A threonine, the first of an adjacent pair in a glycine-containing loop, is a landmark of this site on the target, a ComF family protein from a Gammaproteobacteria bacterium.

Target sequence: MQGLLSWGRLPSSLLPDTCLLCDLPAGPLPNLCGGCLRALPHRSPQSGNRVVAFPYSAPISTLIHWMKFESNLCAALTLGTLLGQVVAESIAESGTPAPDAIVPVPLHRDRLRSRGFNQAQELAGPVSRRLGRPLLTRACERIRATRPQSGLDSREARRRNVAGAFRVRSPLAGHRRIAIVDDVLTTGATTRELARTLRAAGIDQIVIWACAGRSKG

Starting minibinder: MTIDEFEKIFEKEGLDIDDDEEKLIFMAMGGVEFGKNEEEIMKIADEEEVDLSEEEKKKIVKIFLEAVKEQ

A model of the two together, with the target as the first chain:
Amino acid sequence: MQGLLSWGRLPSSLLPDTCLLCDLPAGPLPNLCGGCLRALPHRSPQSGNRVVAFPYSAPISTLIHWMKFESNLCAALTLGTLLGQVVAESIAESGTPAPDAIVPVPLHRDRLRSRGFNQAQELAGPVSRRLGRPLLTRACERIRATRPQSGLDSREARRRNVAGAFRVRSPLAGHRRIAIVDDVLTTGATTRELARTLRAAGIDQIVIWACAGRSKG
Amino acid sequence: MTIDEFEKIFEKEGLDIDDDEEKLIFMAMGGVEFGKNEEEIMKIADEEEVDLSEEEKKKIVKIFLEAVKEQ
């Protein structure tokens, strides 16, 4: 592992046609060689309104870490391309219609300012291009539910200050089926809250797509 | 070590693993695989959008790192 970790600290933008994981020539996927692609953990069959492409384990966890915390946009392109392939296959196998549009889970504006990019948006770009469906990067925002502090430091007042994590910013008229994209899906509380907000704005059907999550369900 | 195994350890500490705690644990797992130390993992945890206090984040990360050392 030491050699991989040392190599993985080099900026991939300096070597855009090499595999992020092993330094051999990349292809056919961007920044990933065929050998590393074949060695990725197998995904479980996916059904219903939820697709998680991979378990959260090496080497997927390494690519996610590079994307989120090393600002490695090559890793984002690789992960997004993989996700696009998995969801396209899921649509084809299930026969369900593709979504009308794709919404990345929004990052709060303060976090976007400090991180410099929204990882869900970077993942969703290749998915949008693969499916030929619009990417709605500004349709929703993540808000901080806050109230001025006063004699209201009770648990109930604090709970009400964190209610409603998301808001629709622009009309969604004409869209009936939306895919939500995130990097990691856990119990799904975040994506469920975004889905609730979208349904309140008139969206009929929501599917949830993520690069990684728990290996069991 | 799996998330289910951490769930048992955290339950002994009086903590339930829910969406936010699990996200921190996944990020800590990635940090360990990338060779990050505890301070760096705490910085990663602070960058994650979770509804947890700084003290809760520290406790979760500390329990996780101790559990990894016991492996």

Every structure and effect on binding here comes from computation, not experiment. Mutations are always in the binder, and each variant is compared with the template, the best design so far. The starting design has no reliable placement on the target.

If E22M + E49D went into the binder, would the complex be more or less stable?

Prediction: About equally stable. Removing a charge from helix 2 and shortening a loop acid leave the binder without a dependable pose.

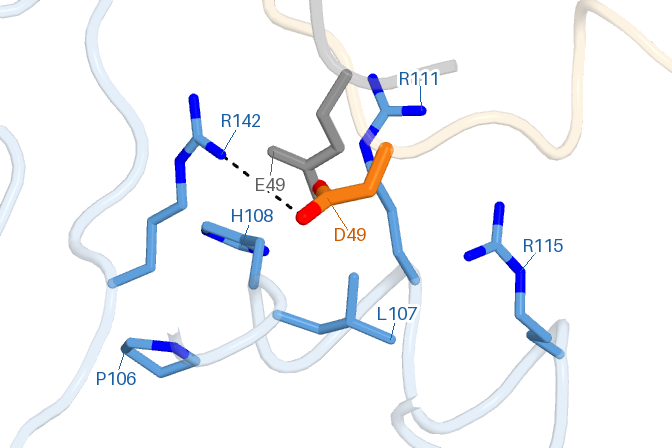
E49D near target H108, R111 and R142, with the old side chain gray, the new one orange and target residues blue. Here and below, any dashes link polar atoms that lie close in one sampled model; the text goes by what most predictions agree on, which may be fewer bonds.

How does G30S + K59E rate as a modification?

Prediction: Neutral, most likely. Helix 2 gains a hydroxyl and a helix 4 charge is reversed, but the placement stays uncertain.

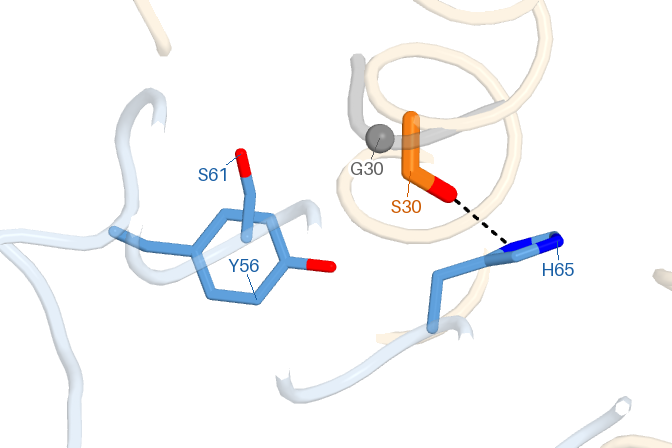
G30S near target Y56, S61 and H65.

Does F26Y + N37D improve, impair or maintain binding?

Prediction: Likely maintains it. With a tyrosine in helix 2 and another loop acid, there are still no trustworthy contacts to interpret.

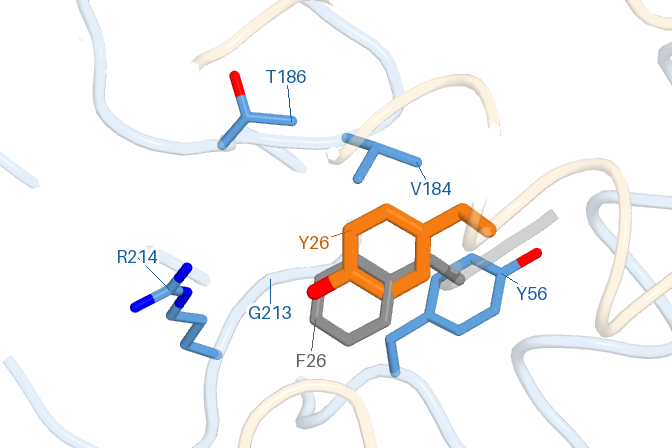
F26Y near target Y56, V184 and T186.

What does F26Y + I44N do to the strength of the complex?

Prediction: Strengthens it, and this becomes the template. A definite pose emerges. Binder Y26 packs against target Y56, V184 and T186, and its backbone hydrogen-bonds to Y56. In helix 3, binder N44 rests on target F69. Since F26Y brought no gain alongside N37D, I44N or the combination may be what matters.

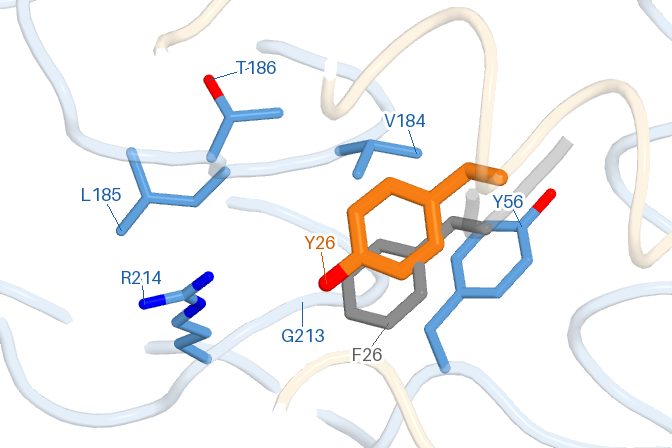
F26Y beside target Y56, V184 and T186.

Does N44S + E48M gain or lose affinity?

Prediction: It loses affinity, and the pose becomes unreliable. Both original residues touch target F69, and binder loop residue E48 also forms a salt bridge with target K68. Methionine cannot replace that charge pair, a plausible cause, though N44S may contribute.

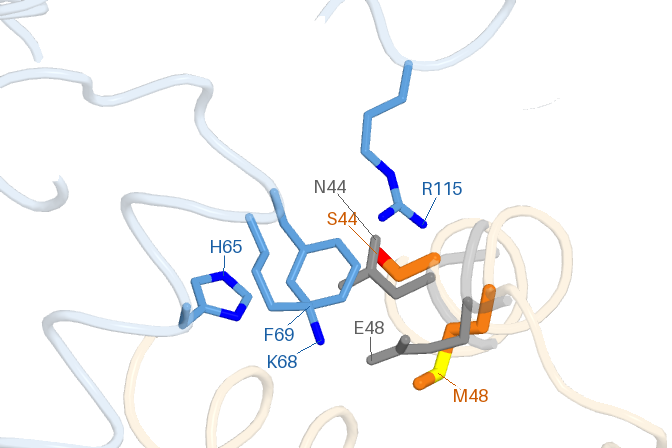
E48M and N44S near target K68 and F69.

Would L15K + D19L make a stronger or weaker binder?

Prediction: Weaker, with no settled pose. Binder L15 has no steady contact, but D19, in helix 2, hydrogen-bonds to target T186 and T187 and to the backbone from T187 to T190. Leucine's side chain cannot accept hydrogen bonds, making it the likelier culprit.

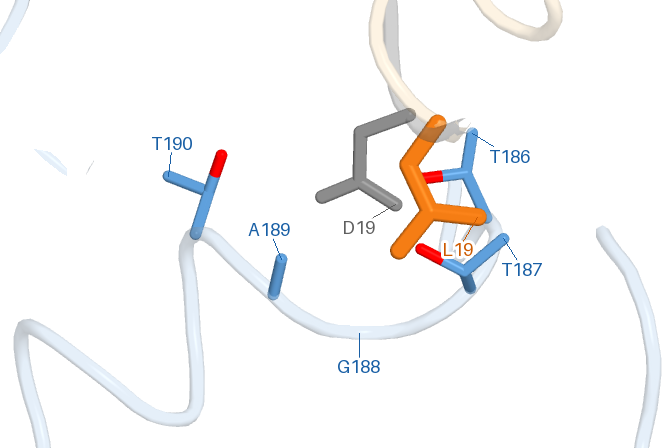
D19L, laid onto the template's pose, beside target T186 to T190.

Would K36L + E48H leave the complex more or less stable?

Prediction: Less stable, and its arrangement is uncertain. Binder loop residue K36 lies against target H65 and pairs with target E70, while binder E48 pairs with target K68. The mutations remove both charges, so either loss could be responsible.

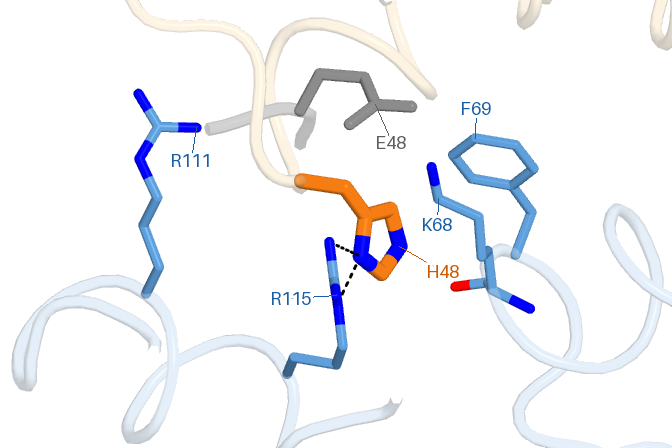
E48H near target K68, F69 and R111.

How does L15V + D19Q rate?

Prediction: Neutral, most likely, so the template stays. Binder V15, like the leucine, makes no lasting contact. Binder Q19 hydrogen-bonds to target T190 and the backbone of A189 and T190, suggesting that a neutral polar group can serve this loop.

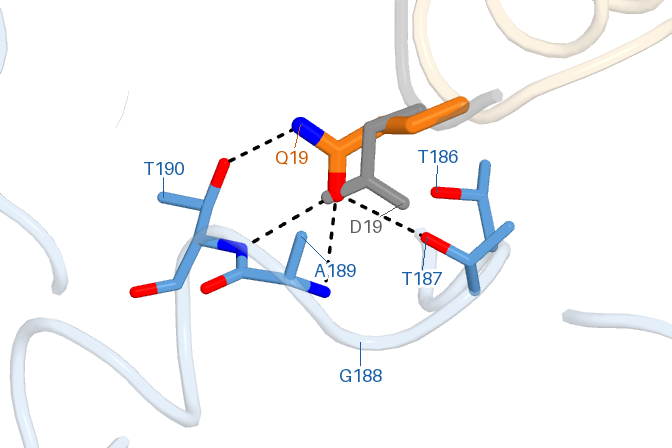
D19Q beside target T187, A189 and T190.

Is D18W + E49A likely to improve, impair or maintain binding?

Prediction: Likely impairs it, leaving no convincing pose. Binder D18 forms a salt bridge with target R159, and binder E49 with target R142. Both loop acids give way to uncharged residues, which probably suit this arginine-rich surface poorly.

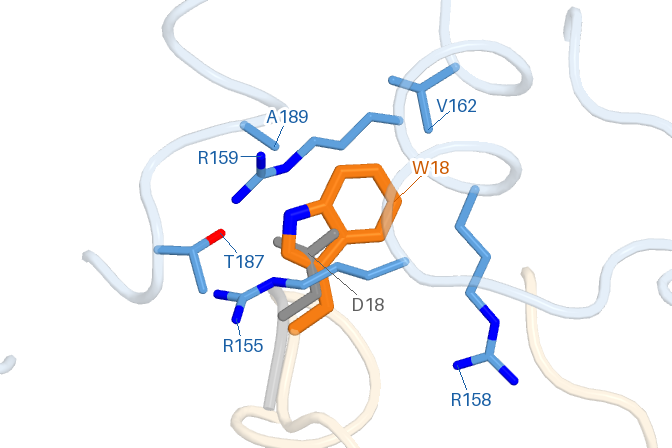
D18W near target R155, R158 and R159.

How does Y26D + E49D affect the strength of the complex?

Prediction: Weakens it, and the placement becomes doubtful. Aspartate cannot supply the ring that binder Y26 lays against target Y56 and V184. Binder position 49 keeps its charge but has less reach toward target H108 and R142.

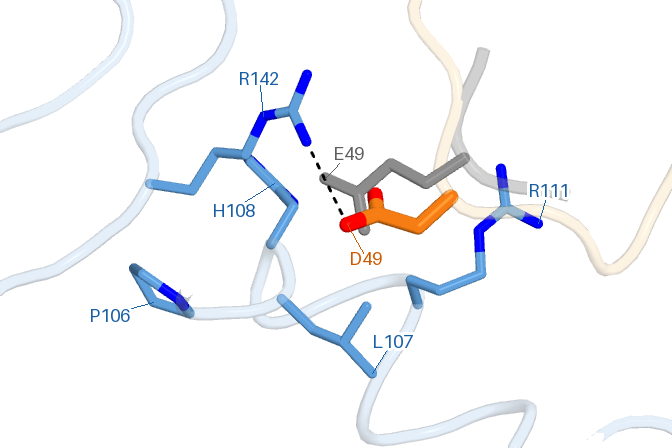
E49D near target L107, H108 and R142.

Is affinity gained or lost with Y26D + E56Q?

Prediction: It is lost, along with any clear pose. Binder E56, in helix 4, contacts target G151 and L152 in the template. Still, Y26D is shared with the previous variant, which points toward the missing ring.

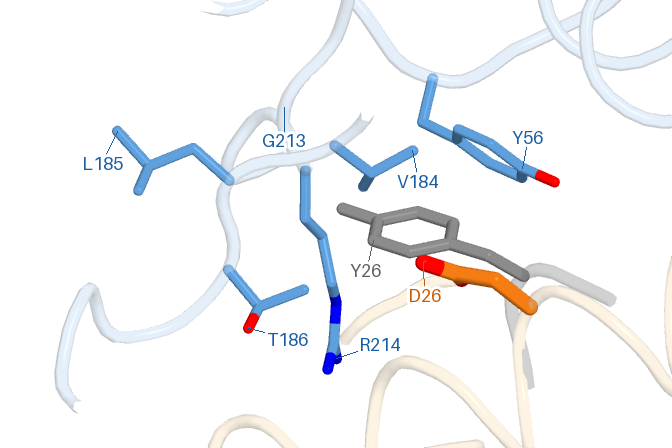
Y26D near target Y56, V184 and T186.

With D19E + F34V, is the binder stronger or weaker?

Prediction: Much stronger, and this is the new template. Binder E19 hydrogen-bonds to target T186 and T190 and the backbone of A189 and T190, giving up the aspartate's bonds to T187 and G188. In helix 2, binder V34 keeps the phenylalanine's contacts with target H65 and W66 and trades E70 for T62. Binder D18 also gains a salt bridge to target R158. The longer acid and smaller hydrophobe may seat the helix better, but neither is tested alone.

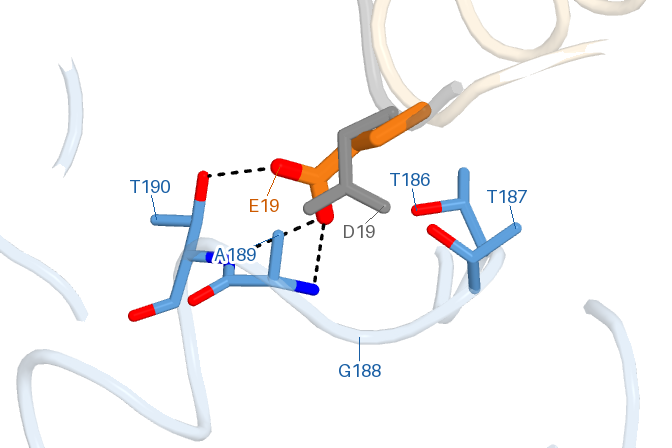
D19E beside target T186, A189 and T190.

Would the complex be more or less stable with E22H + N44A?

Prediction: Far less stable. Binder E22 forms a salt bridge with target R214 and a hydrogen bond to the T187 backbone. Histidine keeps neither, though it hydrogen-bonds to R214, and binder D18 loses its pairing with target R158. Binder A44 still touches target F69, so suspicion falls mainly on the lost acid.

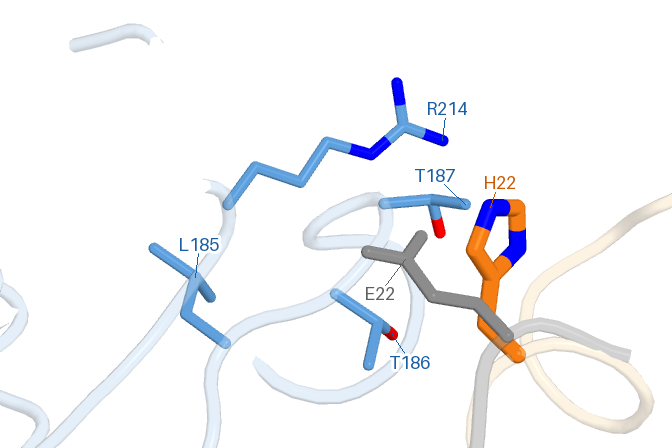
E22H beside target T186, T187 and R214.

How would you rate E49D + E56Q?

Prediction: Neutral, most likely, and it is not carried forward. Binder D49 retains the salt bridge to target R142 but lets go of L107, H108 and T146. Binder Q56 only grazes target R158, with which the glutamate pairs in this template. This tolerance further implicates Y26D in the earlier losses, although the template has since changed.

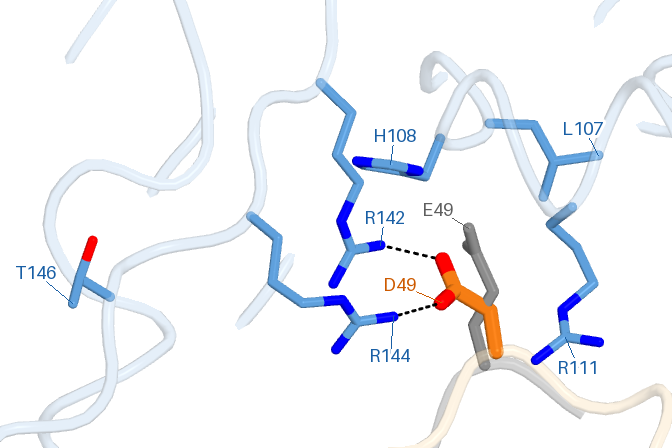
E49D near target H108, R111 and R142.

Should L15Q + G30V improve, impair or maintain binding?

Prediction: Likely impairs it severely, despite new contacts. Binder Q15 hydrogen-bonds to target R155, and V30 presses on target Y56, S61 and H65, which glycine only brushes. Meanwhile, binder Y26 loses its backbone bond to target Y56, and binder E22 its bond to the target T187 backbone. The branched valine may wedge helix 2 out of position, though its effect is not isolated.

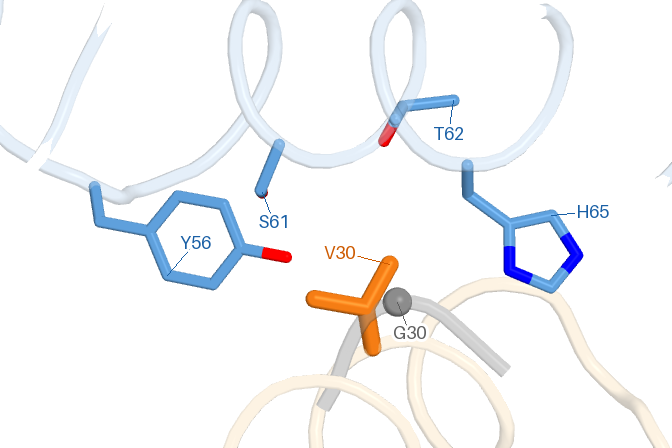
G30V beside target Y56, S61 and H65.

What does E11K + I17F do to the complex?

Prediction: Strengthens it, and both mutations are kept. Helix 1 position 11 has no steady contact before or after, and binder loop residue F17 merely skims target R214, as isoleucine did T187. Nearby, binder D16 and D18 gain salt bridges to target R155, while D18 loses its bridge to R158. The mutated residues' own contacts do not explain the gain.

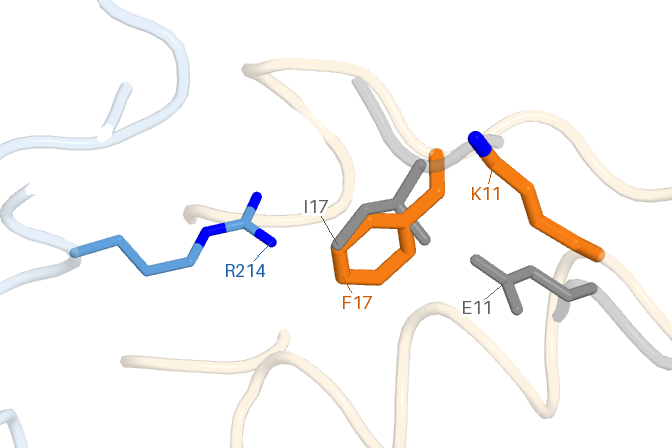
I17F and E11K, with target R214.

The best design overall carries E11K + I17F + D19E + F26Y + F34V + I44N. It has a confidently modelled interface and is predicted to bind far better than the start.

Final sequence: MTIDEFEKIFKKEGLDFDEDEEKLIYMAMGGVEVGKNEEEIMKNADEEEVDLSEEEKKKIVKIFLEAVKEQ

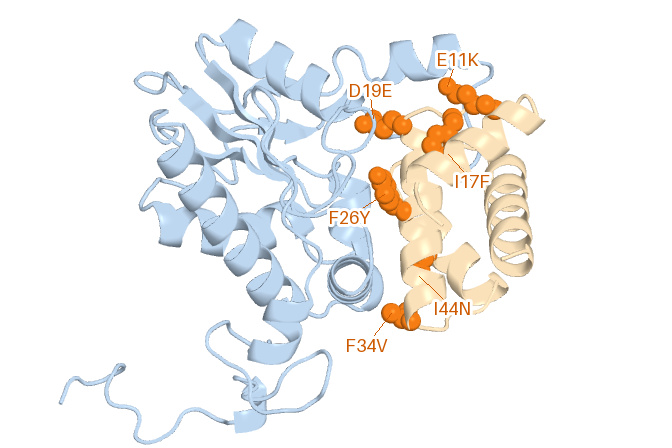
The final complex, with the target pale blue, the binder pale orange and side chains that differ from the start as orange spheres.

What does this target want from a binder?

The predictions favor an interface built around helix 2. Binder position 19 needs a hydrogen-bond acceptor for the target's T186 to T190 loop, with glutamate in the best design. They also favor an acid at 22 facing target R214, tyrosine at 26 against target Y56 and V184, and glycine at 30. Valine at 34 and asparagine at 44 each arrive in an improved pair, resting on target H65 and W66 and on F69, respectively.

Around this core, the models favor complementary charges: binder D16 and D18 at target R155, binder E48 at target K68, a binder acid at 49 for target R142, and binder K36 at target E70. Since mutations come in pairs, individual roles remain inferences. The predictions argue against stripping the charges at 18, 22, 36, 48 and 49, placing leucine at 19, replacing the ring at 26 with an acid, or crowding position 30.